Nanobody variants against a hemerythrin-like protein

The target is a hemerythrin-like metal-binding protein from Thiocapsa: MTQFVEWSAALSVGIDEIDAQHQALIDLINEVQDAVVGGVARERQLDALGRLAEYTKIHFAVEESLMRIFGYPDYERHKMQHEGLVRNMLEVQRRLALEQEAPIDEGLMRHLKHWLLDHILQSDQDYSRFFLAAGALSRHQKPSWSTRMWDHLYFCGSKCWS

The starting nanobody, numbered sequentially along its chain, is: EVQLVESGGGVVQPGGSLRLSCAASGFSYPPSIMNWYRQAAGIERELIAWIMFWDVTVFVDSVKGRFTISRDNSENTMYLQMNSLRAEDTGLYYCTASEEDDDEDGLPTRTQYWGQGTLVTVSS

Computed backbone of the complex, before any changes:
Amino acid sequence: MTQFVEWSAALSVGIDEIDAQHQALIDLINEVQDAVVGGVARERQLDALGRLAEYTKIHFAVEESLMRIFGYPDYERHKMQHEGLVRNMLEVQRRLALEQEAPIDEGLMRHLKHWLLDHILQSDQDYSRFFLAAGALSRHQKPSWSTRMWDHLYFCGSKCWS
Amino acid sequence: EVQLVESGGGVVQPGGSLRLSCAASGFSYPPSIMNWYRQAAGIERELIAWIMFWDVTVFVDSVKGRFTISRDNSENTMYLQMNSLRAEDTGLYYCTASEEDDDEDGLPTRTQYWGQGTLVTVSS
């Protein structure tokens, strides 16, 4: 089966944990496309879109937390890009829920593909180069106790790190 | 061949209004995302507003509630309605849009185009 979006080395930002999350986003985009092409019930198509939207928010929150922790200079501009993408996704979901005859069509799927992949290829490359240059994250970092420490800092909120 | 032409700039008093236009031509497909940037003297250009798929709009905090953005896709024209203008809104206003394509590996590519800018002066 030909995937709507295929992972390639060109999408890598050089940080294994971030690449894994980007790959999960791609898998979710492909799930939406497969649901649409397979003609499953509209409710299931919207559920797939909702899971993409939810994971996008989680992924962006992880990136924003790392940018704050490591002092990425362009944090505010990157955060604004994230907010715009999330707002657009939420409005798409809202309109599809209200307009029962509005399909998830080829135009919308193309928009989602270009929207997320272009963000990865442009903006996410910038912060990953900053992190790698500062030695904040390694290229081949595996899940470990240090990853659990970052998860702890993230879920404790801003007062857990100083 | 791709062109973005801004118009509608001028001199207004604080509290006044202006409506900027950005006419796009030469694109193979209507751009799905168009932007407004602003450049004050001695400062780098800053993104102030987007209009995205299904005309979803996003604004920076400094203009939120005072500016609105719309577009007419049949004319490939984007508009920026600026109300309650302040001295800090003075600057060159640029519209941008991108032509989207895929490379031979199927990855998105973008060529971003800029207009020449239109000057807005808010003088007290």
């Amino acid at each position: 089966m030909t995937q709507f979006v295929e992972w390639s080395a060109a999408l890598s930002v050089g940080i294994d944990e971030i690449d894994a999350q980007h790959q999960a986003l791609i898998d979710l985009i492909n799930e939406v496309q497969d649901a649409v092409v397979g003609g499953v019930a509209r409710e299931r198509q919207l559920d797939a879109l909702g899971r993409l939207a939810e994971y996008t928010k989680i992924h962006f929150a992880v990136e924003e937390s790392l940018m704050r922790i490591f002092g990425y200079p362009d944090y505010e501009r990157h955060k604004m890009q994230h907010e715009g993408l999330v707002r657009n996704m939420l409005e798409v979901q809202r309109r599809l829920a209200l307009e029962q005859e509005a399909p998830i069509d080829e135009g919308l799927m193309r928009h989602l593909k270009h929207w997320l992949l272009d963000h990865i290829l442009q903006s996410d490359q910038d912060y990953s180069r900053f992190f790698l240059a500062a030695g904040a994250l390694s290229r081949h970092q595996k899940p470990s106790w240090s990853t659990r420490m970052w998860d702890h800092l993230y879920f404790c909120g801003s007062k857990c790190w100083s | 061949e791709v062109q973005l032409v801004e118009s509608g700039g001028g001199v207004v008093q604080p509290g006044g209004s202006l409506r900027l236009s950005c006419a796009a031509s030469g694109f193979s497909y209507p751009p799905s995302i168009m932007n407004w940037y602003r450049q004050a003297a001695g400062i780098e250009r800053e993104l102030i507003a987007w209009i995205m798929f299904w005309d979803v709009t996003v604004f920076v905090d400094s203009v939120k509630g005072r500016f609105t953005i719309s577009r007419d896709n049949s004319e490939n024209t984007m508009y920026l309605q600026m109300n309650s203008l302040r001295a800090e809104d003075t600057g060159l206003y640029y519209c941008t849009a991108s032509e989207e394509d895929d490379d031979e590996d199927g990855l998105p590519t973008r060529t971003q185009y800029w207009g020449q800018g239109t000057l807005v002066t808010v003088s007290s």

All structures and outcomes below are computational predictions of the interface, not measurements.

Round 1 takes the starting nanobody as the template and makes L107D in CDR3, where the leucine rests against target L11. Predicted affinity falls sharply. The variant cannot be placed reliably on the target, possibly because a charge replaces a hydrophobic contact that this version of the loop needs.

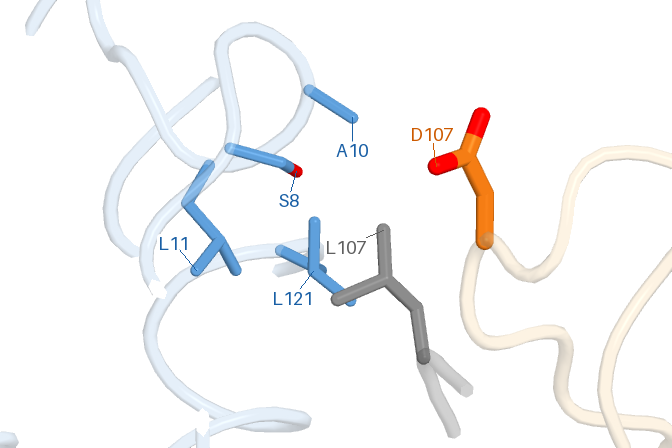
L107D overlaid on the template's pose, with the old side chain gray, the new one orange, and target S8, A10, L11 and L121 blue. Each close-up shows one of several predicted models, with close polar atoms joined by dashes; the description keeps to bonds found in a majority of the models.

Round 2 edits the same leucine beside target L11, with L107I. Predicted binding is essentially unchanged, and the template stays. Isoleucine only grazes target S8, which suggests that hydrophobic character matters more here than the exact contact.

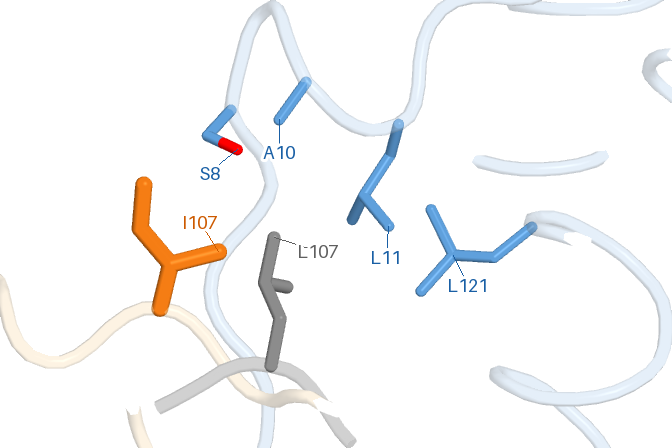
L107I beside target S8, A10 and L11.

In round 3, P108R replaces a CDR3 proline lying against target H114, L117 and L121. The edit is computed to be highly unfavorable. No dependable pose emerges, and the largely nonpolar patch is probably a poor home for arginine's charge.

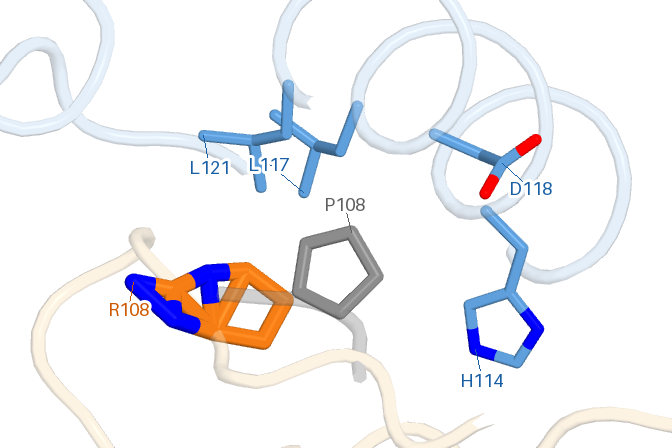
P108R with target H114, L117, D118 and L121.

Round 4 moves to CDR2 with V56L, at a valine that meets target R87, N88 and E91. Predicted binding is greatly reduced. The binding mode becomes uncertain; the longer leucine may not fit where valine sits close against the helix.

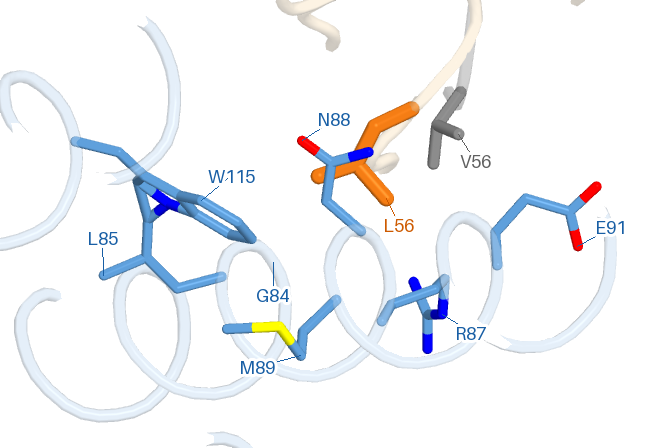
V56L overlaid on the template's pose, near target R87, N88 and E91.

Round 5 makes D101S in CDR3, where the aspartate just brushes target H114. Predicted affinity falls. The variant has no reliable pose, a result that so faint a contact does not explain.

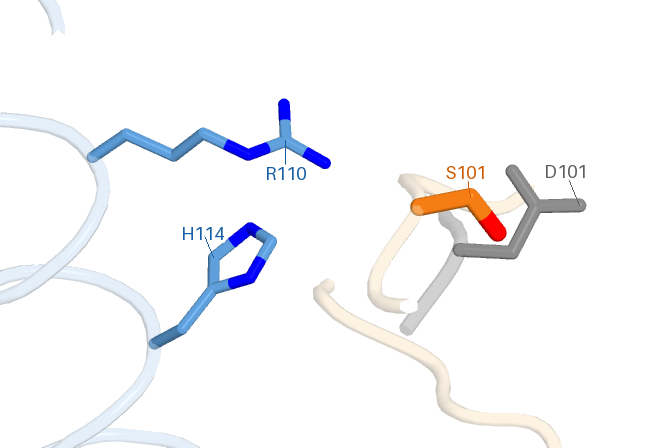
D101S with target R110 and H114.

Round 6 tests W54F in CDR2. The tryptophan covers target V92, R95 and L96, and its backbone hydrogen bonds to R95. Predicted affinity holds about level, and the template keeps tryptophan. Phenylalanine contacts target E91, V92 and R95 and preserves the backbone bond, so a smaller aromatic ring appears sufficient.

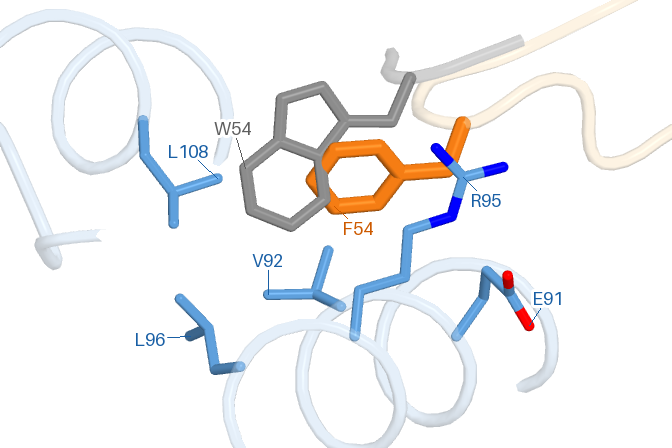
W54F among target E91, V92, R95 and L96.

In round 7, P108Y replaces the proline that touches target H114, L117 and L121. Predicted affinity rises sharply, and this variant becomes the template. Tyrosine lies against target L11 and L117 and hydrogen bonds to the backbone of target E6. Its ring probably suits the leucines while its hydroxyl reaches a polar partner beyond them.

The surroundings shift too. Binder I33 gains contact with target H114 and W115, while binder D102 and G106 lose hydrogen bonds to target H114 and K113, respectively. Binder L107 leaves target L11.

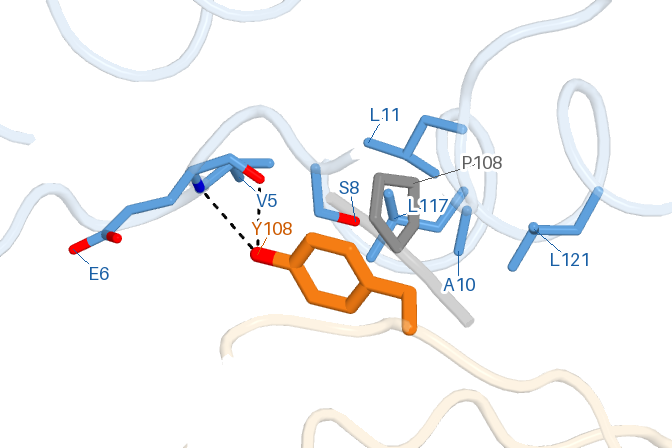
P108Y with the old binder overlaid on the new pose, near target E6, L11 and L117.

Round 8 makes M52V in CDR2, where methionine lies along target G84, L85 and N88. The edit is predicted to destabilize the complex severely. No trustworthy pose results. Valine branches right beside the backbone, which may crowd the target helix or distort CDR2.

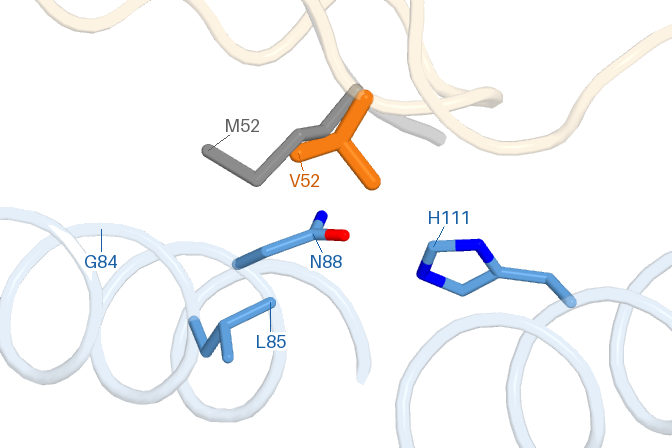
M52V overlaid on the template's pose, beside target G84, L85 and N88.

Round 9 tests T109F, at a CDR3 threonine that only skims target L121. Predicted binding is reduced. Phenylalanine makes the same marginal contact, and a backbone hydrogen bond from binder G106 to target S8 disappears. The extra bulk seems to disturb the loop without adding packing.

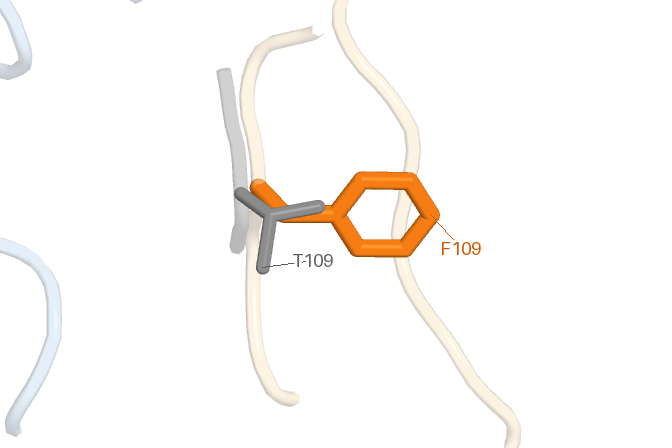
T109F, with no target residue close enough to be drawn.

In round 10, I33N alters a CDR1 isoleucine nestled against target H111, H114 and W115. This is computed to be unfavorable. Asparagine keeps only a light touch on H111, suggesting that these rings prefer a nonpolar partner. Although binder Y108 gains contacts, binder S32 and S98 lose their respective hydrogen bonds to target H111 and D118.

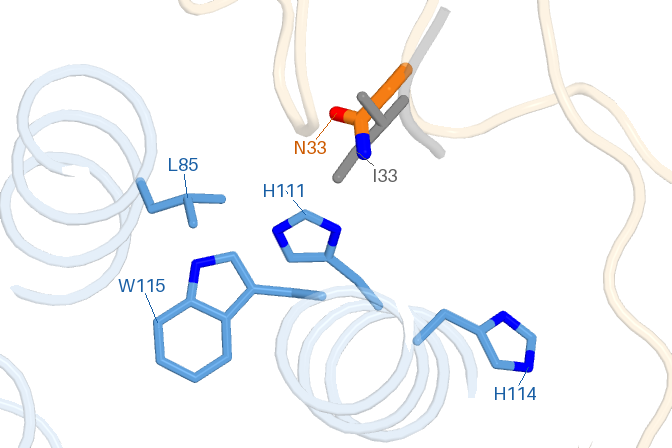
I33N facing target H111, H114 and W115.

Round 11 applies L107D to the current template, whose leucine lightly touches target S8 and A10. Predicted binding is improved, and the template now carries L107D+P108Y. Aspartate settles against target A10 and binder Y108 gains target K113, although binder I33 loses target W115 and the bond from binder G106 to target S8 goes.

The same edit was strongly unfavorable in the predictions of round 1. A likely explanation is that binder Y108 has taken over covering target L11, freeing position 107 to be polar. An edit's effect can depend heavily on its neighbors.

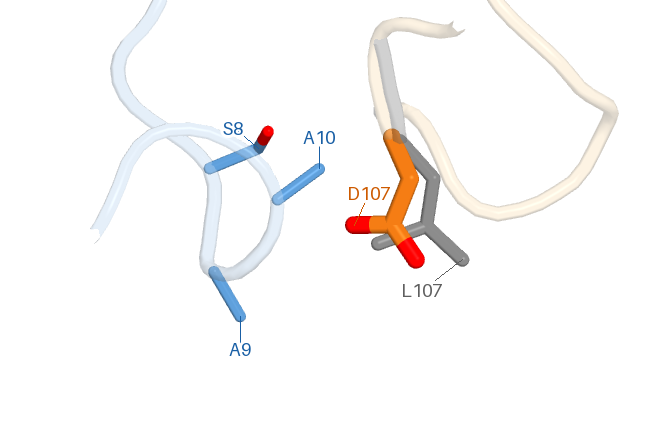
L107D beside target S8, A9 and A10.

Round 12 makes W50P in CDR2, where tryptophan leans on target M80 and Q81. Predicted affinity falls steeply. Proline retains only M80, and binder W54 loses both its bond to target R95 and its contact with L96. Despite some new contacts elsewhere, removing the broad ring and constraining the backbone probably unsettles CDR2.

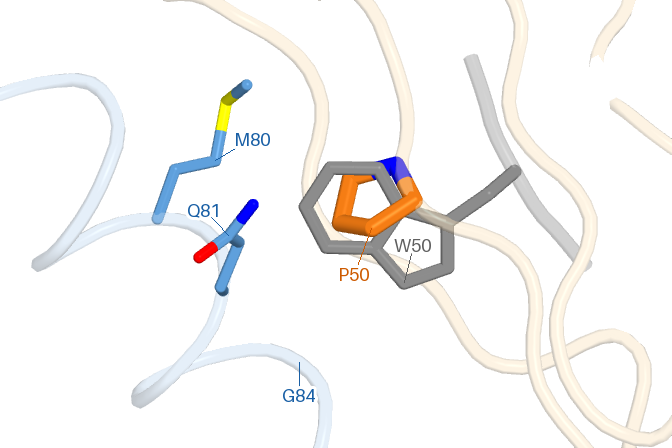
W50P with target M80, Q81 and G84.

Round 13 tries Y29W, at a CDR1 tyrosine resting on target R110. The edit is computed to be very unfavorable. The variant's placement is uncertain, so the cause is too: the larger ring may not fit, or the hydroxyl may be missed.

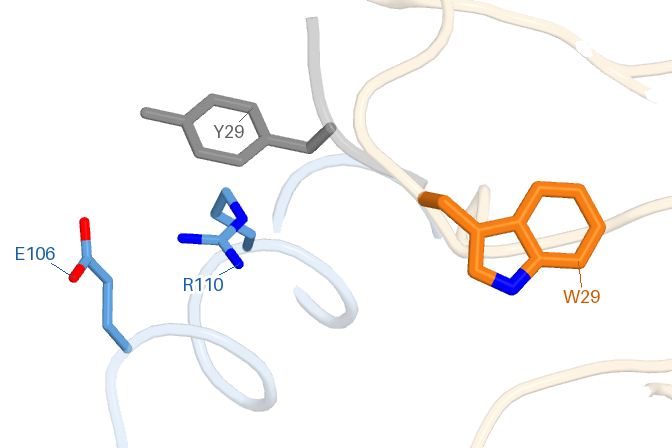
Y29W overlaid on the template's pose, near target E106 and R110.

In round 14, Y108R replaces the tyrosine that contacts target V5, L11, K113 and L117 and bonds to the E6 backbone. Predicted binding is greatly reduced. As in round 3, arginine yields no credible pose, supporting the idea that a long, charged side chain cannot stand in for a ring on this patch.

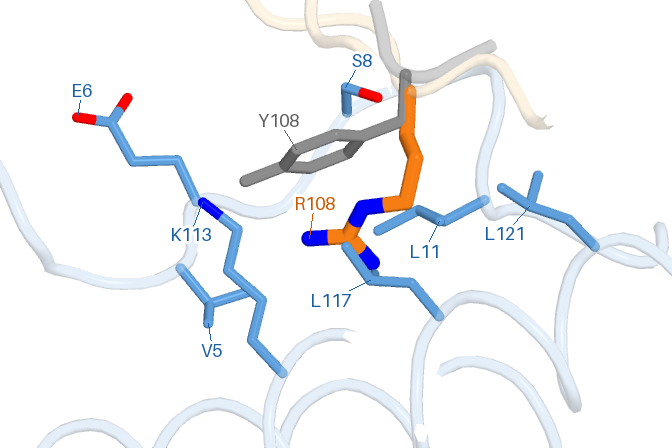
Y108R overlaid on the template's pose, among target V5, E6, L11, K113 and L117.

Round 15 makes M52G, at the methionine that touches target G84, L85 and N88. The edit is predicted to stabilize the complex and joins the template. Glycine scarcely reaches N88, but binder W50 gains target G84, and framework residues Y37 and L47 of the binder gain target R77. Binder W54 gives up target L96 and its bond to R95. Removing the side chain may let this face settle closer to the helix, whereas valine's rigid branch could obstruct it and flexible methionine could bend aside.

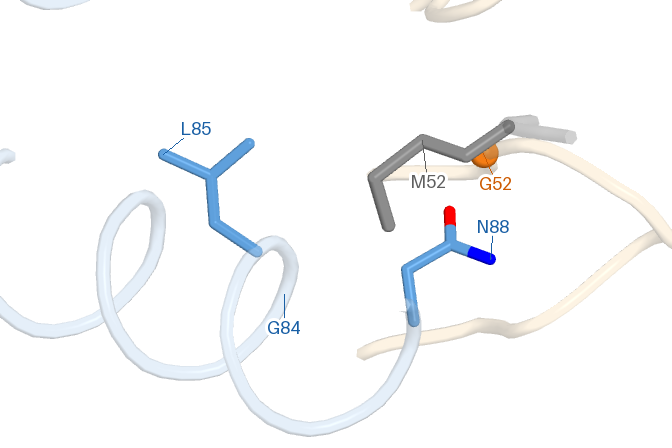
M52G beside target G84, L85 and N88.

The best design overall is M52G+L107D+P108Y, with a confidently modelled interface and much better predicted binding than the start. Its sequence is: EVQLVESGGGVVQPGGSLRLSCAASGFSYPPSIMNWYRQAAGIERELIAWIGFWDVTVFVDSVKGRFTISRDNSENTMYLQMNSLRAEDTGLYYCTASEEDDDEDGDYTRTQYWGQGTLVTVSS

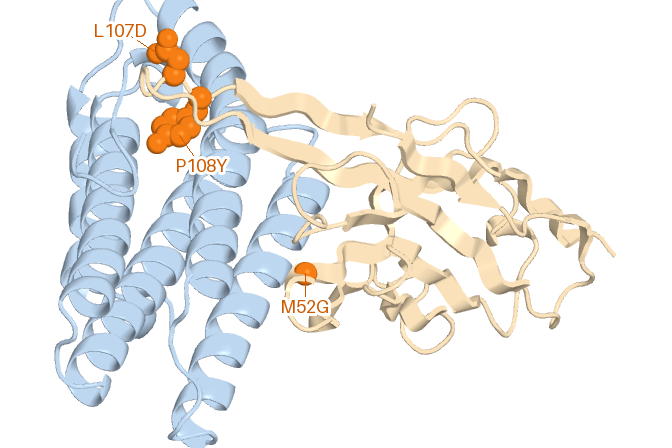
The whole final complex, with the target pale blue, the binder pale orange and the side chains that differ from the start as orange spheres.

Against this target, the predictions favor a tyrosine at binder position 108, covering target V5, L11, L117 and L121 and hydrogen bonding to the E6 backbone. With that tyrosine present, aspartate is preferred to leucine at binder position 107; beside proline, a hydrophobic residue does better. Along the target helix from R77 to R95, they favor a binder with tryptophan at 50, glycine at 52, an aromatic ring at 54 and a compact valine at 56. In CDR1, they favor tyrosine at 29 against target R110 and nonpolar isoleucine at 33 against target H114 and W115. The model also includes a salt bridge from binder R110 to target D118, which no edit tests.

The binder changes that the predictions disfavor are arginine at 108, proline at 50, valine at 52, asparagine at 33, serine in place of aspartate at 101, and the bulkier side chains tried at 29, 56 and 109.